# Nanobody swaps against a Raineyella S4 domain protein

The target is an RNA-binding S4 domain-containing protein from Raineyella.

Target sequence: MQSTSGPRTPGQDPQDTPPGAADDPISSAADEQTIKLGQFLKWANLAESGAEARELVQGGYVRVDGEVETRRGRHLHVGQQVTLAYPGEDEITVVVEDL

Starting nanobody, numbered sequentially like the target: EVQLVESGGGLVQAGDSLRLSCTASGRTLSDYNVAWFRQAPGKEREFVSVINWSSGRTDYADSVRGRFSISADSAKNTVYLQMNSLKPEDTAVYYCAVTNGRFRLVTVPERLFKHWGQGTQVTVSS

All structures and binding outcomes here are computed predictions, not measurements.

## Variant 1

Problem: Would you expect V106Y+T107V, in the binder's CDR3 loop, to loosen its hold on the target?

Solution: Yes, the predicted hold loosens. In the template, meaning the best design so far, binder V106 and T107 pair backbone to backbone with target strand residue T93. V106 also rests against T93, and the T107 side chain hydrogen-bonds to its backbone. The variant has no reliable pose. Tyrosine's bulk or the loss of threonine's hydroxyl could be responsible.

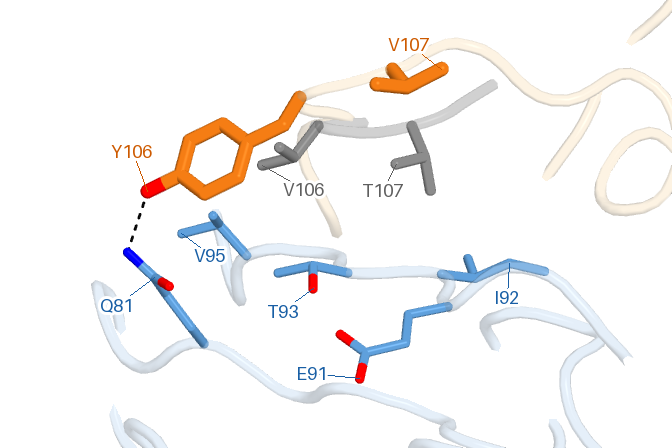
V106Y+T107V near target I92, T93 and V95, with old side chains gray, new ones orange and target residues blue. Each close-up shows one of several predicted models, with close polar atoms joined by dashes; the text counts only contacts that most of the models share.

## Variant 2

Problem: Rate R102D, in CDR3: is it predicted to help, hurt or be neutral?

Solution: It hurts. Binder R102 lies against target W43 and D98 and forms backbone hydrogen bonds with E97 and D98. With aspartate, the binder cannot be placed with certainty. A negative charge beside two acidic target residues is a plausible cause. The starting design remains the template.

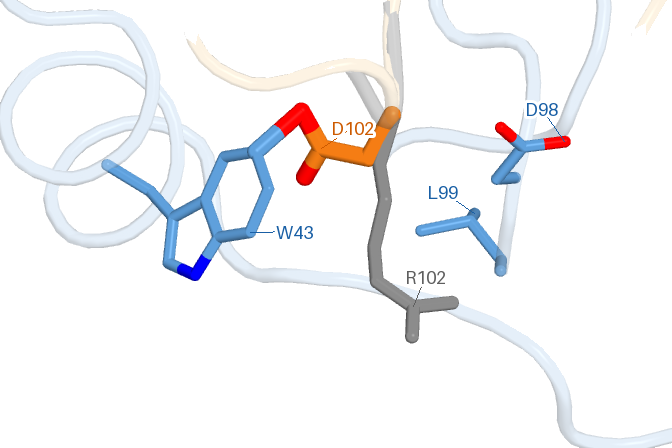
R102D with target W43, D98 and L99.

## Variant 3

Problem: Verdict on N52R+R102G, in CDR2 and CDR3 respectively?

Solution: Beneficial, by prediction. Binder N52 has no stable target contact, whereas R52 forms salt bridges with target E97 and D98. G102 gives up arginine's packing and its backbone bond to D98 but keeps the one to E97. The backbone of binder G101 gains a hydrogen bond to target W43.

A positive charge suits this acidic patch, and glycine may let the loop settle, though neither swap can be credited alone. Both enter the template.

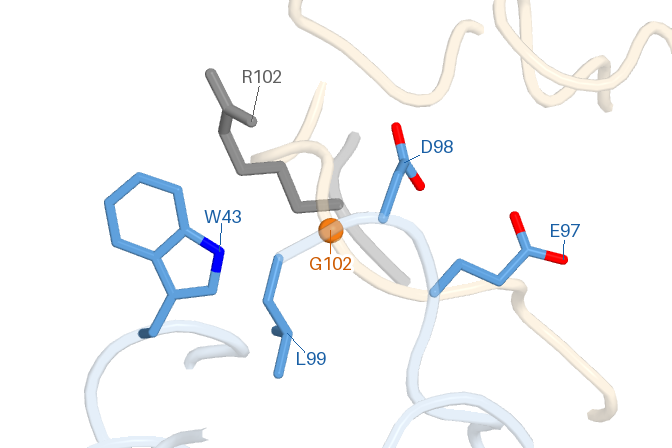
R102G with target W43, E97, D98 and L99.

## Variant 4

Problem: True or false: P109A, in CDR3, strengthens predicted binding.

Solution: True, it improves. Proline and alanine both touch target I92, but their neighbours adjust. Binder T107 now also packs on I92, and R111 gains contacts with target N45 and L46. Binder R57 loses a salt bridge to target E97, and T99 and L112 lose hydrogen bonds to N45.

Removing proline's rigid ring may let the loop fit the hydrophobic surface more closely. A109 is carried forward.

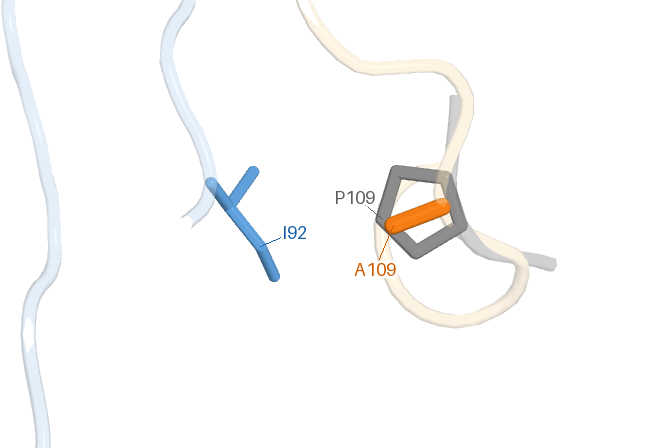
P109A beside target I92.

## Variant 5

Problem: True or false: compared with the template, N100W in CDR3 changes predicted binding very little.

Solution: False; it improves. Binder N100 touches target W43 and hydrogen-bonds to its backbone. Tryptophan trades that bond for packing across target P19, I35, F40 and W43, a nonpolar patch that probably rewards a broad aromatic ring.

Binder G101 and F103 lose contacts with W43, while R52 gains a hydrogen bond to the target's D98 backbone. W100 joins the template.

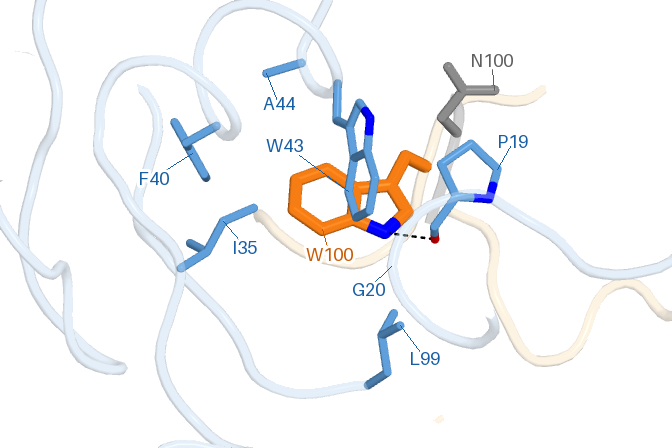
N100W with target P19, I35, F40 and W43, the old binder laid onto the new pose.

## Variant 6

Problem: What is the predicted effect of T99I, in CDR3?

Solution: Negative, and strongly so. In the current template, binder T99 again hydrogen-bonds to target N45. Isoleucine has no hydroxyl and only grazes target W43, A44 and N45. The pose moves, and binder L112 leaves target V94. This site appears to need a small polar partner for N45, so T99 stays.

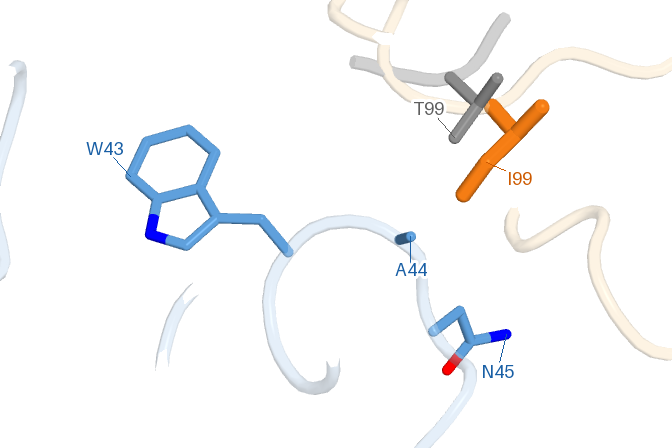
T99I with target W43, A44 and N45.

## Variant 7

Problem: Would you expect Y32G, in CDR1, to loosen the binder's hold?

Solution: Yes, the predicted hold is far weaker. Neither residue has a steady target contact, so direct contacts do not explain it. Elsewhere, binder W100 leaves target I35, and R52 exchanges its packing on target E97 and bond to D98 for an E97 salt bridge. Tyrosine may support the binding loops from within the nanobody. It is retained.

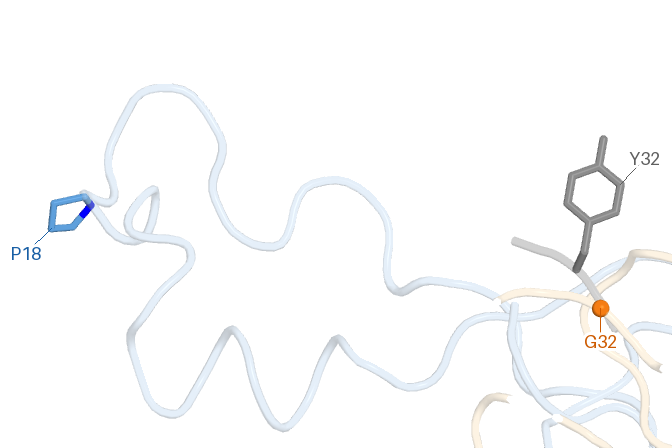
Y32G near target P18.

## Variant 8

Problem: Rate R104L, in CDR3: is it predicted to help, hurt or be neutral?

Solution: It hurts badly. Binder R104 pairs with the backbone of target V95, packs on V95 and E97, and forms a salt bridge with E97. Leucine preserves the pairing and packing but has no charge. Binder R52 picks up an E97 salt bridge, while W100 loses target I35 and F40. The charge at 104 seems hard to replace, and the template keeps it.

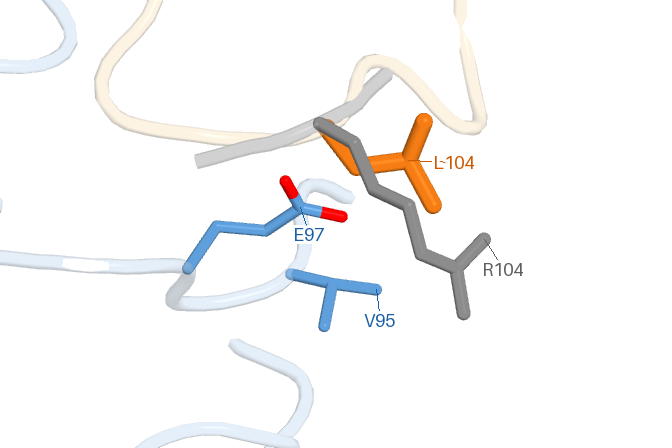
R104L with target V95 and E97.

## Variant 9

Problem: Verdict on A109P, which restores the original CDR3 proline?

Solution: Highly detrimental, by prediction. Binder residue 109 still touches target I92, but T107 loses I92, L112 loses target V94, and W100 loses target I35. Together with variant 4, this suggests that proline restricts how the surrounding loop lies on the target. Alanine stays.

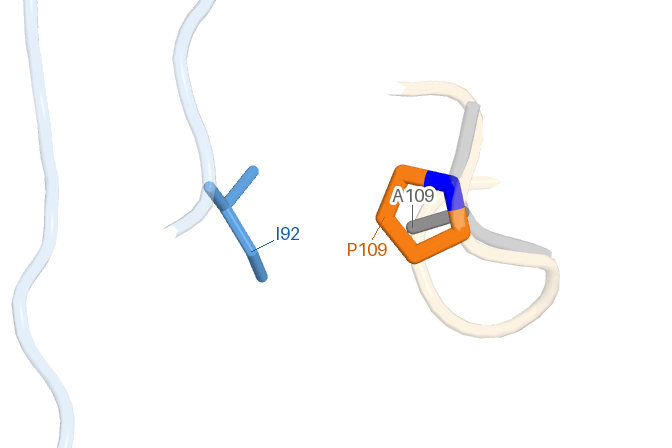
A109P beside target I92.

## Variant 10

Problem: True or false: R27G+Y32R, both in CDR1, strengthens predicted binding.

Solution: False; it gets weaker. Binder R27 rests on target D16 and hydrogen-bonds to its backbone, and glycine loses both contacts. R32, like tyrosine, has no lasting target contact. Binder W100 again leaves target I35, although G101 and F103 regain W43. The cost could come from either swap, and neither is kept.

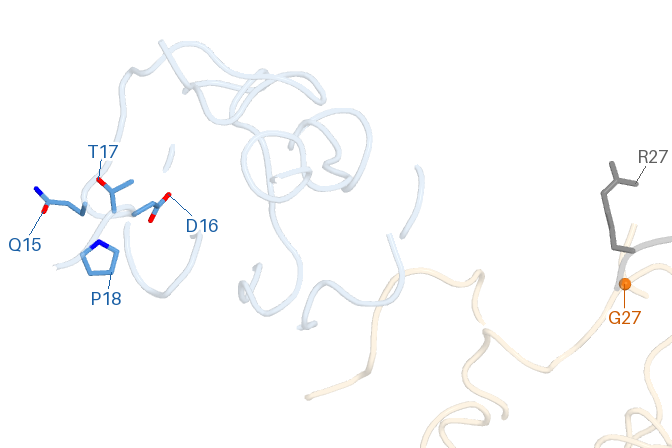
R27G with target Q15, D16, T17 and P18.

## Variant 11

Problem: True or false: compared with the template, V106E in CDR3 changes predicted binding very little.

Solution: False; it deteriorates sharply. Glutamate keeps valine's backbone pairing and packing with target T93 and even reaches V95. However, the pose shifts, binder W100 loses target I35, and R52 loses its bond to target D98.

Compact, branched valine favors strand geometry and probably suits this uncharged surface better than a long, charged side chain does. V106 remains.

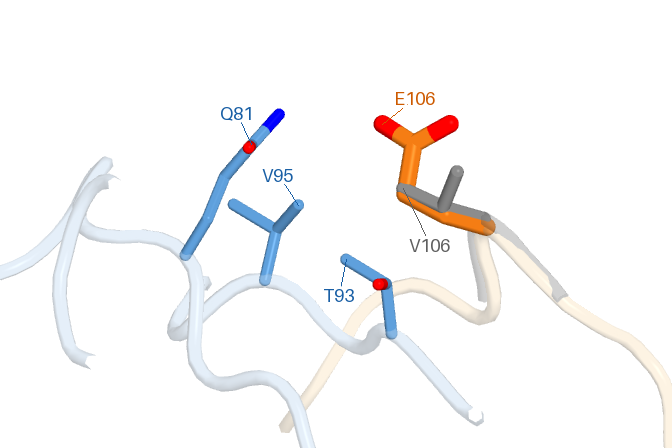
V106E with target Q81, T93 and V95.

## Variant 12

Problem: What is the predicted effect of G102H, in CDR3?

Solution: Negative, by a wide margin. Histidine keeps glycine's backbone bond with target E97, and adds packing on W43 and a hydrogen bond to the D98 backbone. Meanwhile binder R52 loses its own bond to that backbone, and W100 loses target I35. A side chain here may gain contacts at its neighbours' expense. The template is unchanged.

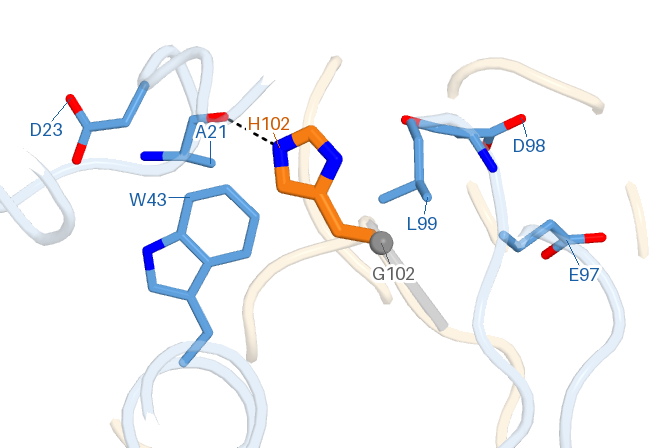
G102H with target W43, E97, D98 and L99.

## Variant 13

Problem: Would you expect R104V, in CDR3, to loosen the binder's hold?

Solution: Yes, the predicted hold loosens greatly. Valine keeps the backbone pairing with target V95 and touches E97, but loses the V95 packing and the E97 salt bridge. Binder R52 also loses its bond to target D98. Leucine and valine both lack arginine's reach and charge, which likely explains their shared result. R104 stays.

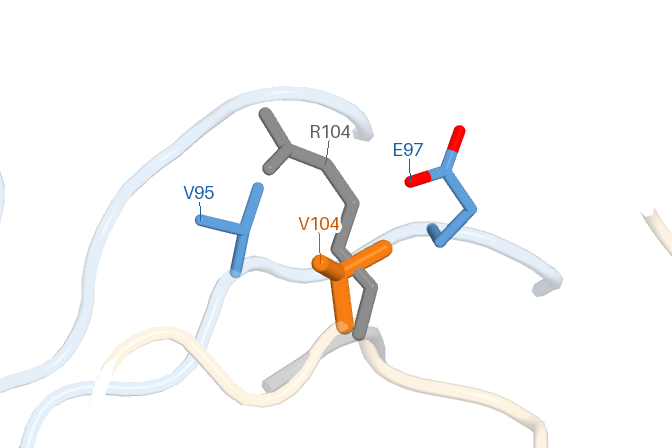
R104V with target V95 and E97.

## Variant 14

Problem: Rate G102T, in CDR3: is it predicted to help, hurt or be neutral?

Solution: It hurts severely. Threonine adds packing on target W43 and a backbone bond with D98 to the existing one with E97. Yet binder W100 loses target I35 and F40, and R52 loses its D98 bond. As even this modest side chain is costly, the template's loop seems to depend on glycine's small size or flexibility. G102 is retained.

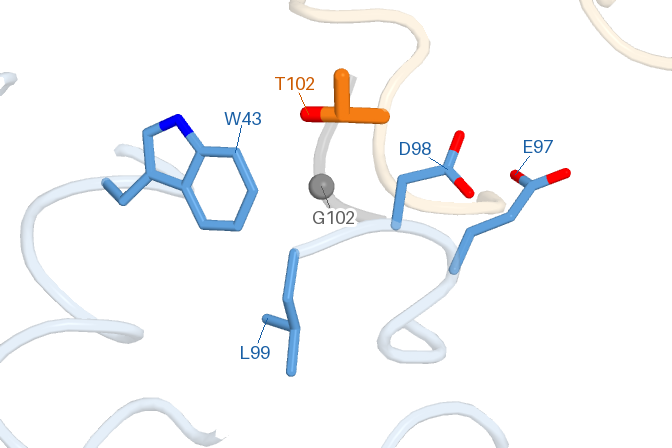
G102T with target W43, E97, D98 and L99.

## Variant 15

Problem: Verdict on F103L, in CDR3?

Solution: Detrimental, by prediction. Binder F103 nestles against target F40 and A44, both helical, and strand residue V94. Leucine keeps the first two contacts but misses V94. The pose changes, and binder W100 loses target I35 and F40. The phenyl ring appears to span helix and strand better than the smaller leucine, and it stays.

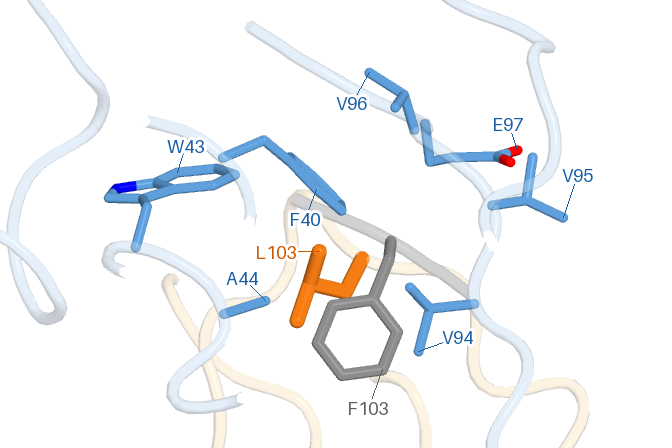
F103L with target F40, W43, A44 and V94.

## Variant 16

Problem: True or false: S54N, in CDR2, strengthens predicted binding.

Solution: False; it is essentially unchanged. Binder S54 only brushes target D98 and L99, while asparagine packs on L99. This contact at the end of the target chain seems to add little, so the template keeps serine.

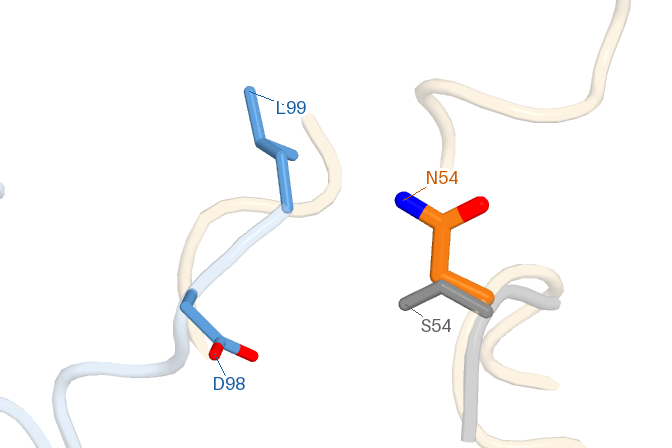
S54N with target D98 and L99.

## Variant 17

Problem: True or false: compared with the template, R52V+F103H, in CDR2 and CDR3 respectively, changes predicted binding very little.

Solution: False; it deteriorates greatly. In the template, binder R52 engages target E97 and D98, and F103 packs on target F40, A44 and V94. The variant yields no trustworthy pose. Valine removes a charge from beside the acidic patch, and histidine brings polarity to a hydrophobic site. Either could be the cause, and neither is kept.

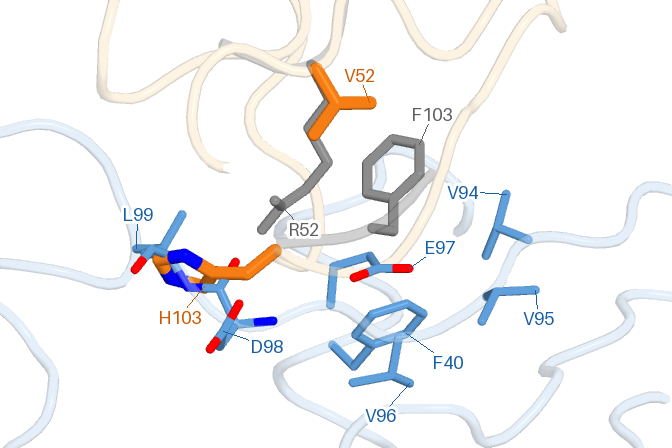
R52V+F103H with target F40, V94, E97 and D98, the variant laid onto the earlier design's pose.

## The resulting design

The best design overall is variant 5, carrying N52R+N100W+R102G+P109A. It is predicted to bind far better than the starting nanobody, with a confidently modelled interface.

Final sequence: EVQLVESGGGLVQAGDSLRLSCTASGRTLSDYNVAWFRQAPGKEREFVSVIRWSSGRTDYADSVRGRFSISADSAKNTVYLQMNSLKPEDTAVYYCAVTWGGFRLVTVAERLFKHWGQGTQVTVSS

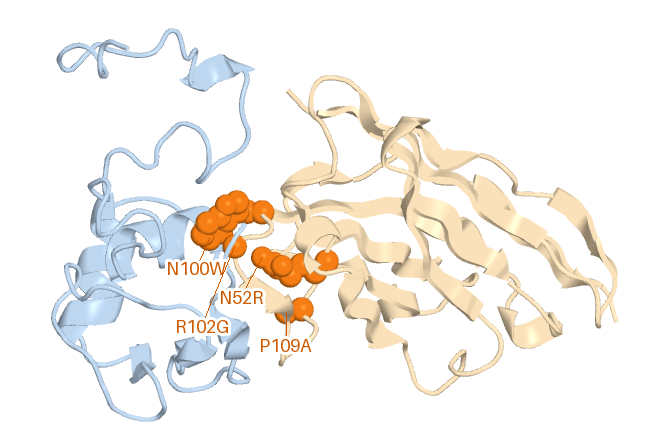
The whole final complex, with the target pale blue, the binder pale orange and side chains that differ from the start as orange spheres.

## What this target wants from a binder

The predictions favor a CDR3 that pairs with the target's backbone at T93, V95 and E97, through binder positions 102, 104, 106 and 107. Beside that pairing they favor two aromatics: binder W100 over target P19, I35, F40 and W43, and binder F103 against target F40, A44 and V94.

The acidic end of the target, E97 and D98, appears to suit arginines. Binder R104 is well supported, while the evidence for R52 comes only from paired swaps. Target N45 favors the hydroxyl of binder T99. Around target L46 and I92, the predictions favor alanine at binder position 109, with R111 and L112 packing alongside. They also favor glycine at 102, valine at 106 and tyrosine at 32, although that tyrosine has no steady target contact.

In the binder, the predictions argue against proline at 109, acidic residues at 102 or 106, aliphatic replacements at 99 or 104, and leucine at 103. They also warn against filling position 102 with histidine or threonine, whose added contacts come with losses at neighbouring residues.